Researcher: The target is a protein kinase domain-containing protein from Euteleostomi.

Target sequence: MTDKGCVKIADFGLARTYGMPPKPMTPKVVTLWYRAPELLLGMMTQTTSIDMWAAGCILAELLAHKPLLPGTSEIHQIDLIVQLLGTPNENIWPGFSKLPLATQYTLRKQPYNNLKHRFPWLSEAGLRLLNFLFMYDPKKR

Starting minibinder: PFSEDELDEIMEEIVEYIKDNGKRILRRSGDDDDDDDVEEVVEYRVRVVRFLLRILKRYFRSLQ

Here is the predicted structure of the unmutated complex.
């Protein structure tokens, strides 16, 4: 982004979150970067946990001065999430393997949560907050 | 999972980071006009962090 980082993050995330969608422009690309993994994998349920994932993405973007997960497709988006947080499994996300798209996508197999590597200067409390906002299971978020 | 005091402490750390590193990263040209623009961007980002803090406090309170 070449415009001094004055992006109106609240306009992109929160307006959609409150059920008053803005007039569509390129909403899939903008919302895609902030889209929770349960939505990407086909979960039909809407919860405030979707807002918490988006809040994590916005907070991380403020820290890094660039988007955390700038996917170019739904498949690429989930792959970026897996690269960041590790491959989800039934221990950390019960019911994950039954989601419609979880069986259709070939997810990268990597076991490591890389939040500490992305933000090594961040305090343990800050990392604990980011880990909470980025929990795979929406019921735990 | 987080008290309001913990959230306050975390957000103050993040605000300090944004002020320190935002100015360093954005101030590559070193001109006075650039300093004013950098300060506006930093202030906006700080306001966004404080807005997120209010949302998070409301959310974690609702989990009680």
């Amino acid at each position: 982004m070449t415009d001094k980082g004055c992006v109106k993050i609240a306009d992109f995330g929160l307006a959609r979150t409150y059920g008053m969608p803005p007039k569509p422009m390129t909403p899939k690309v903008v919302t895609l970067w902030y889209r929770a993994p349960e939505l990407l994998l086909g979960m039909m349920t809407q919860t405030t946990s979707i807002d918490m994932w988006a809040a994590g993405c916005i907070l991380a973007e403020l820290l890094a001065h660039k988007p955390l997960l700038p996917g170019t497709s739904e498949i690429h988006q989930i792959d970026l999430i897996v690269q960041l947080l590790g491959t989800p499994n039934e221990n950390i996300w019960p019911g994950f393997s039954k989601l419609p798209l979880a069986t259709q996508y070939t997810l990268r197999k990597q076991p490591y949560n890389n939040l500490k590597h992305r933000f090594p200067w961040l305090s343990e409390a800050g990392l604990r907050l980011l880990n909470f906002l980025f929990m795979y299971d929406p019921k735990k978020r | 999972p987080f008290s309001e005091d913990e959230l306050d402490e975390i957000m103050e750390e993040i605000v300090e980071y944004i002020k320190d590193n935002g100015k360093r990263i954005l101030r590559r040209s070193g001109d006075d006009d650039d300093d004013d623009d950098v300060e506006e961007v930093v202030e906006y980002r700080v306001r966004v962090v404080r807005f997120l803090l209010r949302i998070l406090k409301r959310y974690f309170r609702s989990l009680q």

Modeller: Every structure here, and every verdict on whether binding rises, falls or holds, is computed rather than measured.

Researcher: What do the binder swaps Ile10Met and Leu56Gln do? Ile10 rests on the target's Ala125, Gly126 and Leu129, and Leu56 on its Met52.

Modeller: They are predicted to impair binding severely, and no reliable complex emerges. Polar glutamine may suit a greasy site poorly, but either swap could be responsible.

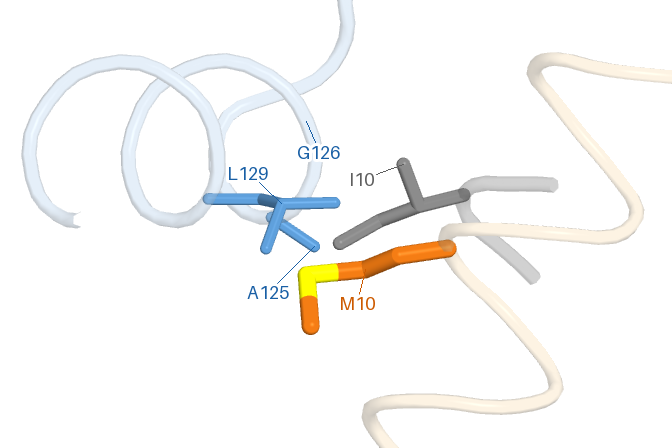
Ile10Met beside target Ala125, Gly126 and Leu129, with the old side chain gray, the new one orange and target residues blue. The close-ups each come from a single predicted structure, whose polar contacts are dashed; only those that persist from model to model count as bonds in the text.

Researcher: And Pro1Ser with Val48Tyr? Pro1 touches target Phe132, and Val48 target Leu62.

Modeller: The score is essentially unchanged. The binder repositions, Ser1's backbone hydrogen-bonds to target Arg128, and Tyr48 adds target Ile9, Pro21 and Ile58. Contacts lost elsewhere may offset these gains.

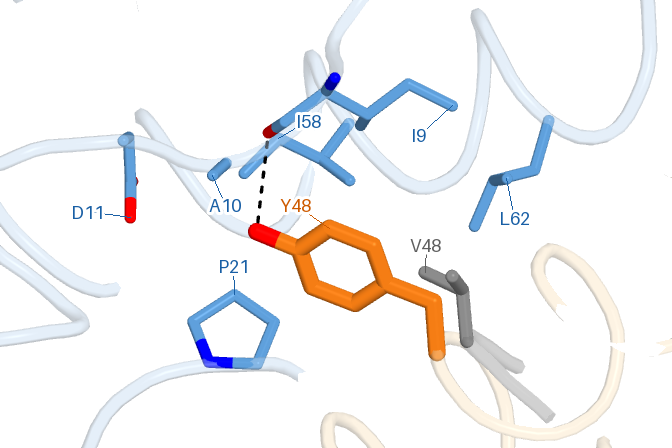
Val48Tyr with target Ile9, Pro21, Ile58 and Leu62.

Researcher: What about Ile14Lys, Asp34Glu and Phe60Met? Ile14 meets target Leu59 and Leu63, Phe60 meets target Leu129 and Phe132, and Asp34 has no regular partner.

Modeller: The calculation strongly disfavors this mutant and cannot place it with confidence. Burying lysine's charge among leucines is a plausible cause, though losing the phenylalanine ring could also matter.

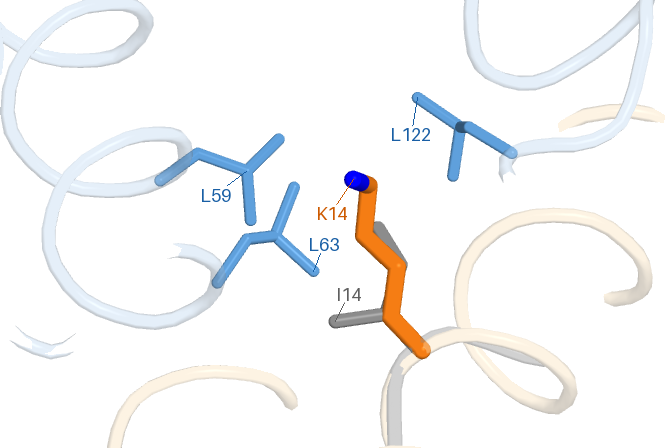
Ile14Lys, laid onto the earlier pose, with target Leu59, Leu63 and Leu122.

Researcher: Take Tyr17Trp, Val49Tyr and Leu56Tyr. Tyr17 lies against target Leu63 and Trp121, Val49 grazes target Leu62, and Leu56 touches target Met52.

Modeller: That is far inferior by the score, with no dependable binding geometry. All three side chains grow, so crowding is possible, but I cannot assign it to one.

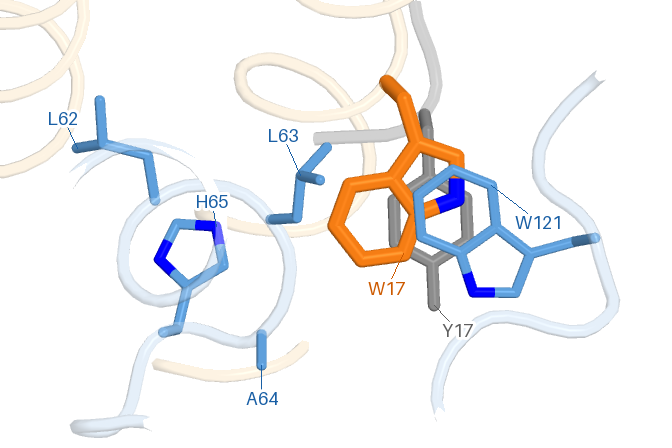
Tyr17Trp with target Leu63, His65 and Trp121.

Researcher: How about Tyr17Phe, Tyr44Arg and Leu52Ile? Tyr17 has those same partners, Tyr44 touches target Cys6 and hydrogen-bonds to target Val7's backbone, and Leu52 contacts target Ala55, Ile58 and Leu59.

Modeller: Predicted binding holds steady as the binder resettles. Phe17 keeps both partners, suggesting the hydroxyl is dispensable here. Arg44 moves to target Tyr18, and Ile52 loses only target Ala55.

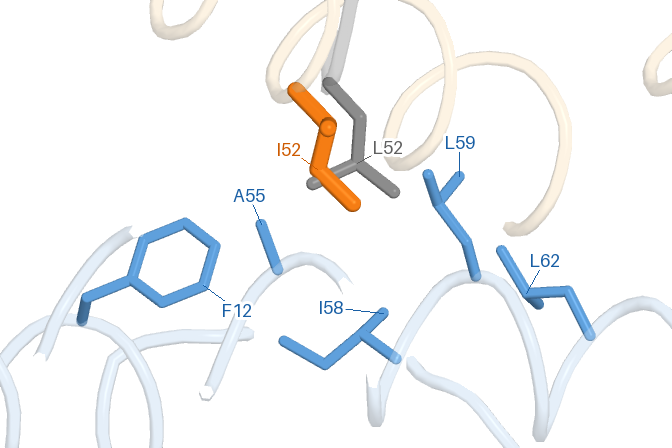
Leu52Ile with target Ala55, Ile58 and Leu59.

Researcher: What of Gly22Tyr and Val49Ile? The old residues just brush target His65 and Leu62, respectively.

Modeller: The calculation has no real preference. Both contacts become firmer, but binder Ile25 leaves target His65, so the mutant may simply trade one contact for another.

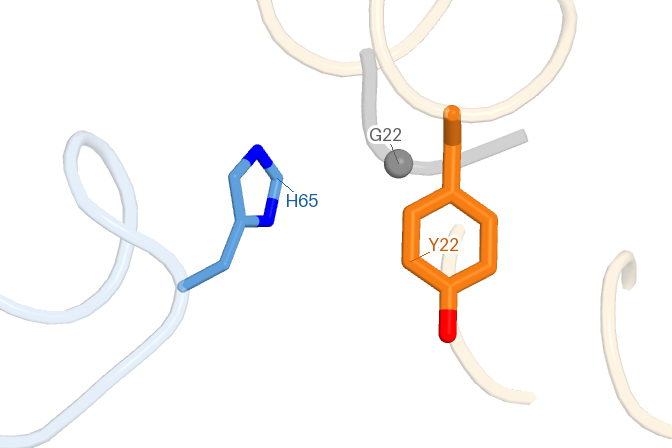
Gly22Tyr with target His65.

Researcher: Suppose Ile14Thr accompanies Leu52Ile. Ile14 spans target Leu59 and Leu63, while Leu52 meets target Ala55, Ile58 and Leu59.

Modeller: The pair is predicted to impair binding. Thr14 loses target Leu59, and Ile52 again loses target Ala55. Since Leu52Ile was tolerated in other company, I suspect threonine is too small and polar for this leucine patch.

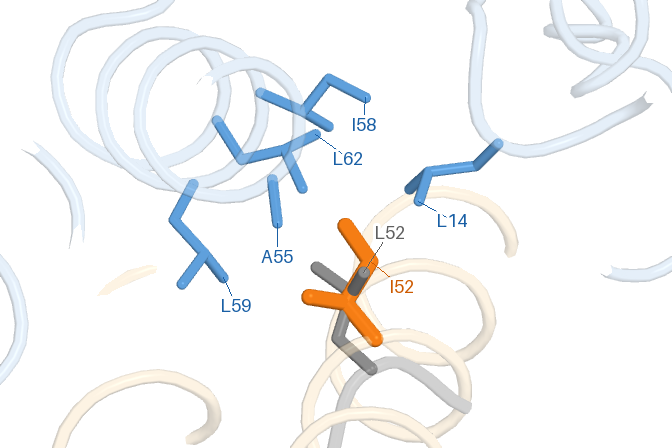
Leu52Ile with target Ala55, Ile58, Leu59 and Leu62.

Researcher: And Glu6Trp, Leu7Glu and Val41Gln? Glu6 forms a salt bridge with target Arg128, Leu7 touches target Leu129, and Val41 has no lasting contact.

Modeller: This mutant is heavily disfavored by the calculation. The binder shifts and Trp6 reaches target Leu129, while Glu7 and Gln41 engage nothing steadily. Giving up both a charge pair and a hydrophobic contact probably outweighs the new ring.

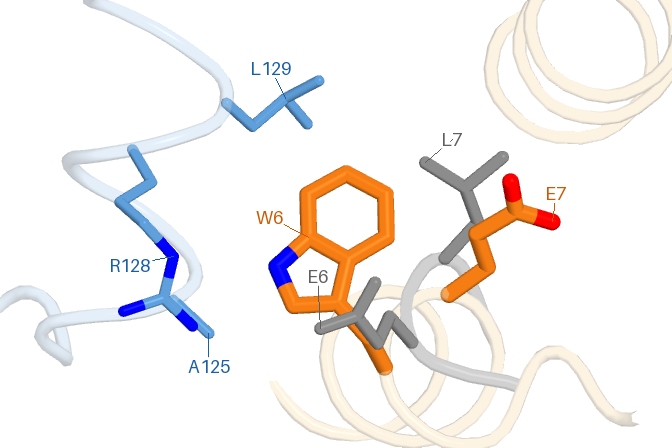
Glu6Trp and Leu7Glu with target Ala125, Arg128 and Leu129.

Researcher: What happens with Ile10Phe, Val49Arg and Phe51Tyr? Ile10 covers target Ala125, Gly126 and Leu129, Val49 skims target Leu62, and Phe51 meets target Leu14.

Modeller: The result is much inferior by the score. Phe10 trades target Ala125 for Leu59 and Leu122, Arg49 still only skims, and Tyr51 disengages. Both replacements for Ile10 come in poor mutants, so its shape may matter, although neither is isolated.

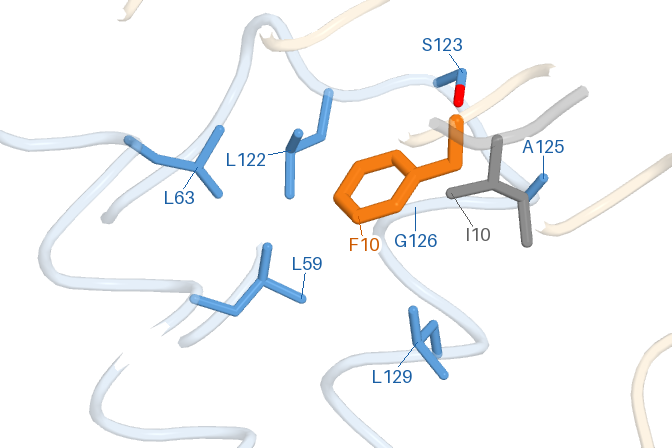
Ile10Phe with target Leu59, Leu122, Gly126 and Leu129.

Researcher: Consider Met11Phe, Asn21Leu and Phe51Tyr. Met11 touches target Leu59, Asn21 lightly meets target His65, and Phe51 contacts target Leu14.

Modeller: Binding is predicted to stay about level. Phe11 adds target Leu129, Leu21 settles against target His65, and Tyr51 again disengages. That makes Phe51Tyr an unlikely sole cause of the previous drop.

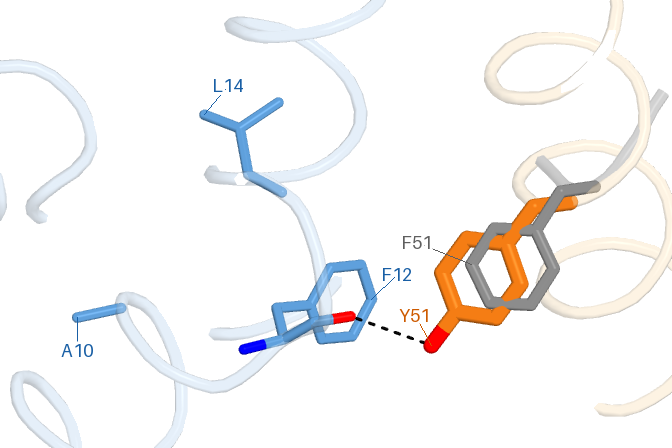
Phe51Tyr with target Ala10, Phe12 and Leu14.

Researcher: How do Leu7Ala and Glu13Thr fare? Leu7 leans on target Leu129, and Glu13 hydrogen-bonds to target Ser123.

Modeller: The calculation disfavors them sharply. Neither shorter side chain keeps a stable contact, and the binder moves. This is another poor mutant lacking Leu7, which may help seat the first helix, though the lost hydrogen bond could contribute.

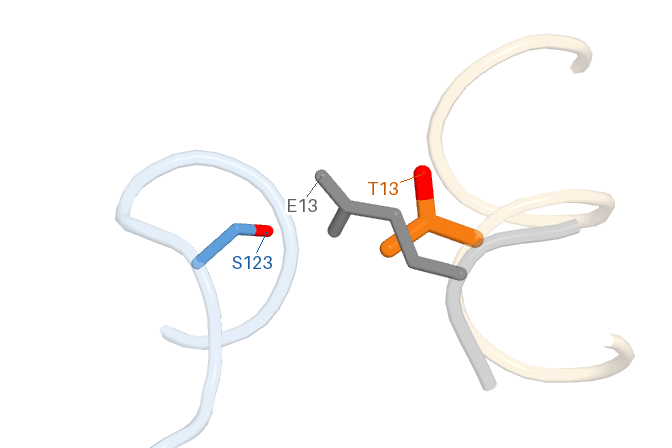
Glu13Thr with target Ser123.

Researcher: What about Asp33His, Arg45Lys and Tyr59His? Asp33 has no steady partner. Arg45 touches target Leu62 and hydrogen-bonds to target His65. Tyr59 contacts target Thr48, Met52 and Phe132 and hydrogen-bonds to target Arg141's backbone.

Modeller: They are predicted to improve binding, and this mutant becomes the current lead. His33 stays free, Lys45 preserves arginine's interactions, and His59 keeps target Met52 and the backbone bond. Binder Tyr17 gains a hydrogen bond to target Leu63's backbone, and binder Leu56 reaches target Leu133. The smaller ring may ease the fit, but no swap earns the credit alone.

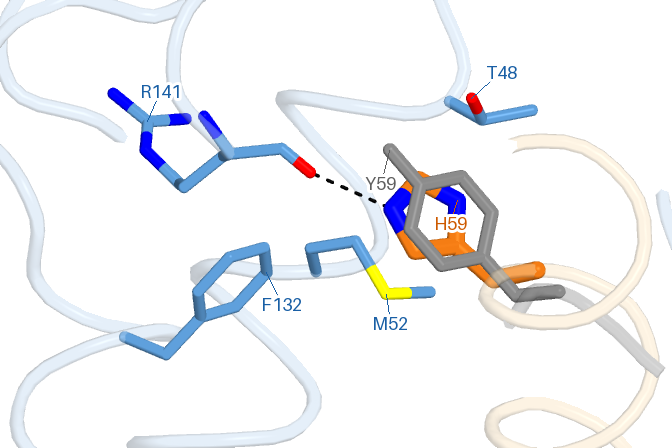
Tyr59His with target Thr48, Met52, Phe132 and Arg141.

Researcher: On that lead, what do Asp37Phe and Val41Leu do? Neither old residue consistently touches the target.

Modeller: They are about even with it by the score. Leu41 reaches target Ile9 and Phe37 finds no partner. These positions seem too peripheral for the added bulk to help.

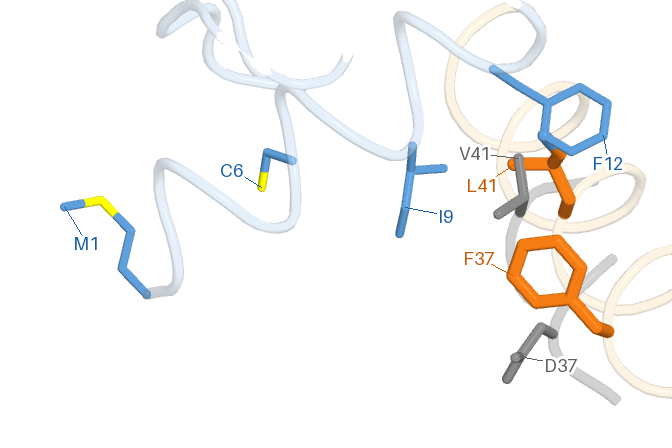
Val41Leu and Asp37Phe with target Cys6, Ile9 and Phe12.

Researcher: And Glu6Lys, Phe60Lys and Leu63Trp? Glu6 pairs with target Arg128, Phe60 covers target Leu129 and Phe132, and binder Leu63 grazes target Phe132 and Arg141.

Modeller: This mutant is inferior by the score. The binder shifts, and Trp63 meets target Phe132 and hydrogen-bonds to target Arg141's backbone. However, the salt bridge disappears and Lys60 disengages. Lysine probably suits neither a positive neighbor nor a hydrophobic patch.

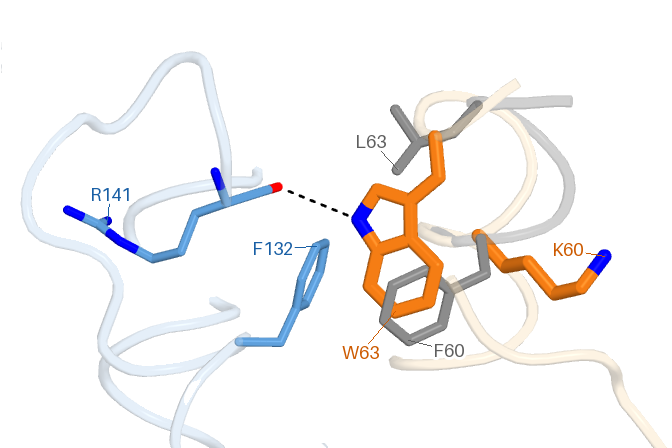
Leu63Trp and Phe60Lys with target Phe132 and Arg141, the old binder laid onto the new pose.

Researcher: What of Val48Ile and Leu56Ile? Val48 touches target Leu62, and Leu56 now contacts target Met52, Leu129 and Leu133.

Modeller: No clear change in binding is predicted. Ile48 keeps its partner, Ile56 loses only target Leu129, and binder His59 gains a hydrogen bond to target Thr48. Similar hydrophobic side chains appear interchangeable here.

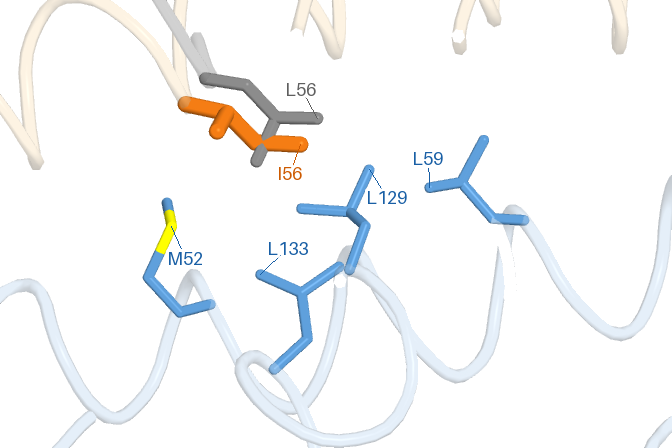
Leu56Ile with target Met52, Leu129 and Leu133.

Researcher: Take Glu13Asp, Phe51Leu and Leu56Phe. Glu13 hydrogen-bonds to target Ser123, Phe51 meets target Leu14 and Tyr18, and Leu56 has those same partners.

Modeller: The calculation rates this alongside the current lead. Asp13 and Leu51 retain only glancing contacts, while Phe56 adds target Ala55 and Leu59, perhaps compensating. A ring evidently fits at 56, so size alone is unlikely to explain the earlier Leu56Tyr mutant.

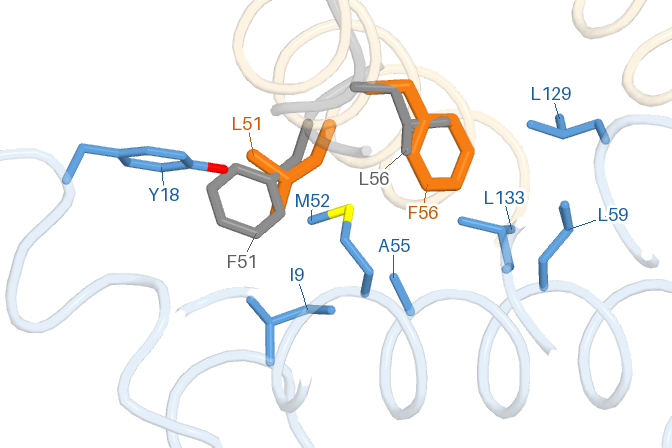
Leu56Phe and Phe51Leu with target Tyr18, Met52, Ala55, Leu59, Leu129 and Leu133.

Researcher: How about Phe2Pro, Val48Asn and His59Ser? Phe2 contacts target Arg128, Leu129 and Phe132, Val48 touches target Leu62, and His59 meets target Met52 and Arg141's backbone.

Modeller: The score hardly moves. Pro2 keeps only target Leu129, Asn48 holds target Leu62, and Ser59 loses the backbone bond. The binder repositions, bringing its Ile18 onto target Leu63 and its Leu26 onto target His65, which may balance the losses.

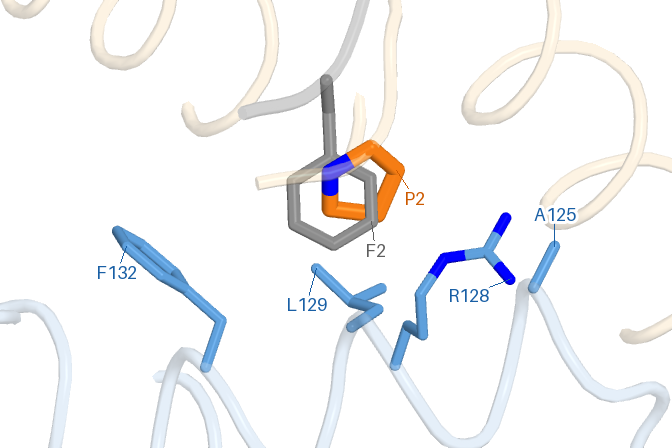
Phe2Pro with target Arg128, Leu129 and Phe132.

Researcher: And Met11Gly with Ile55Met? Met11 touches target Leu59, and Ile55 target Tyr18.

Modeller: Predicted binding is preserved. Gly11 makes no lasting contact, and Met55 turns to target Met52. With both phenylalanine and glycine tolerated, position 11 probably contributes little.

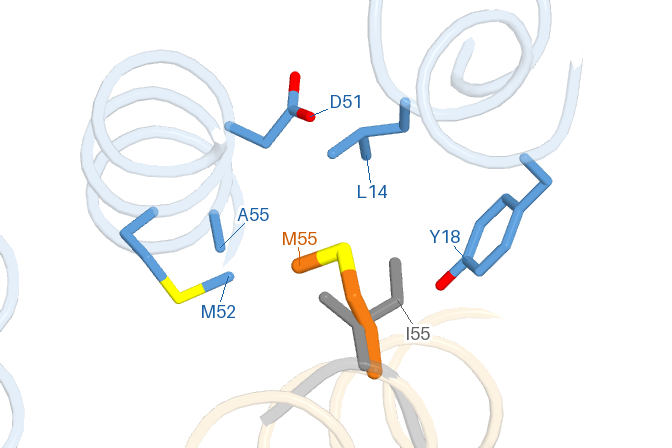
Ile55Met with target Tyr18, Met52 and Ala55.

Researcher: What do Ser29Ala and Glu40Phe do? Neither old residue has a regular target partner.

Modeller: The calculation favors this mutant, making it the current lead. Phe40 stays free, but Ala29 and binder Leu26 meet target His65, and binder Ile25 reaches target Ala64. Binder Tyr17 switches its hydrogen bond to target Trp121. Alanine may stabilize the helix end and help it nestle against this loop, though its effect is not separated from Phe40's.

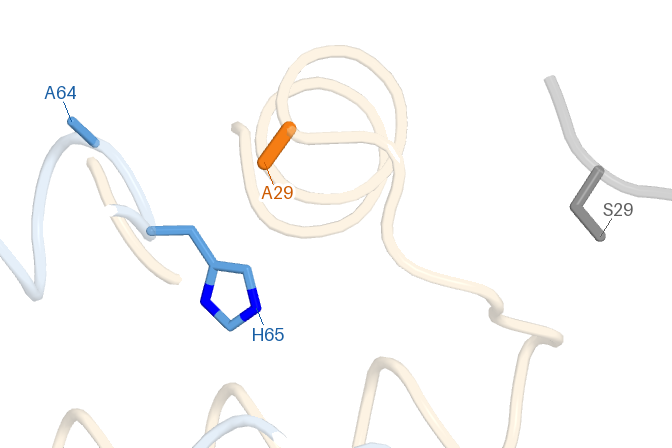
Ser29Ala with target Ala64 and His65, the old binder laid onto the new pose.

Researcher: Which design stands best overall?

Modeller: That one, carrying Ser29Ala, Asp33His, Glu40Phe, Arg45Lys and Tyr59His. It is superior to the start by the score, and its interface is predicted with confidence.

Final sequence: PFSEDELDEIMEEIVEYIKDNGKRILRRAGDDHDDDDVEFVVEYKVRVVRFLLRILKRHFRSLQ

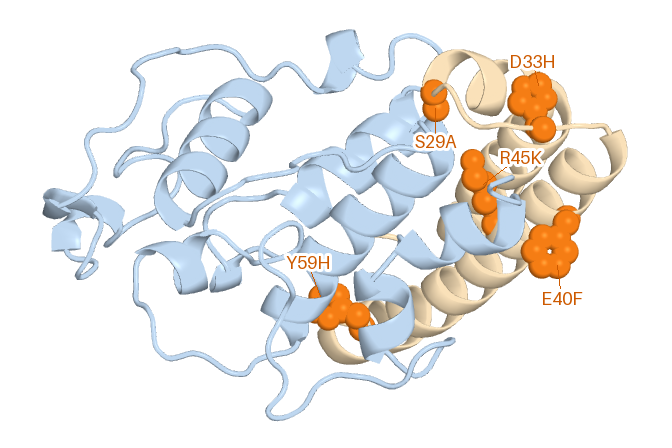
The final complex, with the target pale blue, the binder pale orange and side chains that differ from the start as orange spheres.

Researcher: What does this target want from a binder?

Modeller: The predictions favor two helices laying hydrophobic side chains across the target's Met52, Leu59, Leu62, Leu63, Leu129 and Phe132. On the binder, that means Ile10, Ile14 and Phe60, an aromatic ring at 17, leucine or isoleucine at 52, and leucine, isoleucine or phenylalanine at 56. Leu7 also seems worth keeping, although it makes no steady contact in the final model.

Around that core, they favor Glu6 opposite target Arg128, Lys45 bonding to target His65, His59 by target Arg141's backbone, and nonpolar residues at 25, 26 and 29 against the target's His65 loop. Binder positions 11, 48 and 51 appear forgiving.

They argue against polar or charged residues in the hydrophobic core, a positive charge facing target Arg128, and adding bulk merely to gain contacts. Because the swaps come in groups, each of these preferences remains an inference.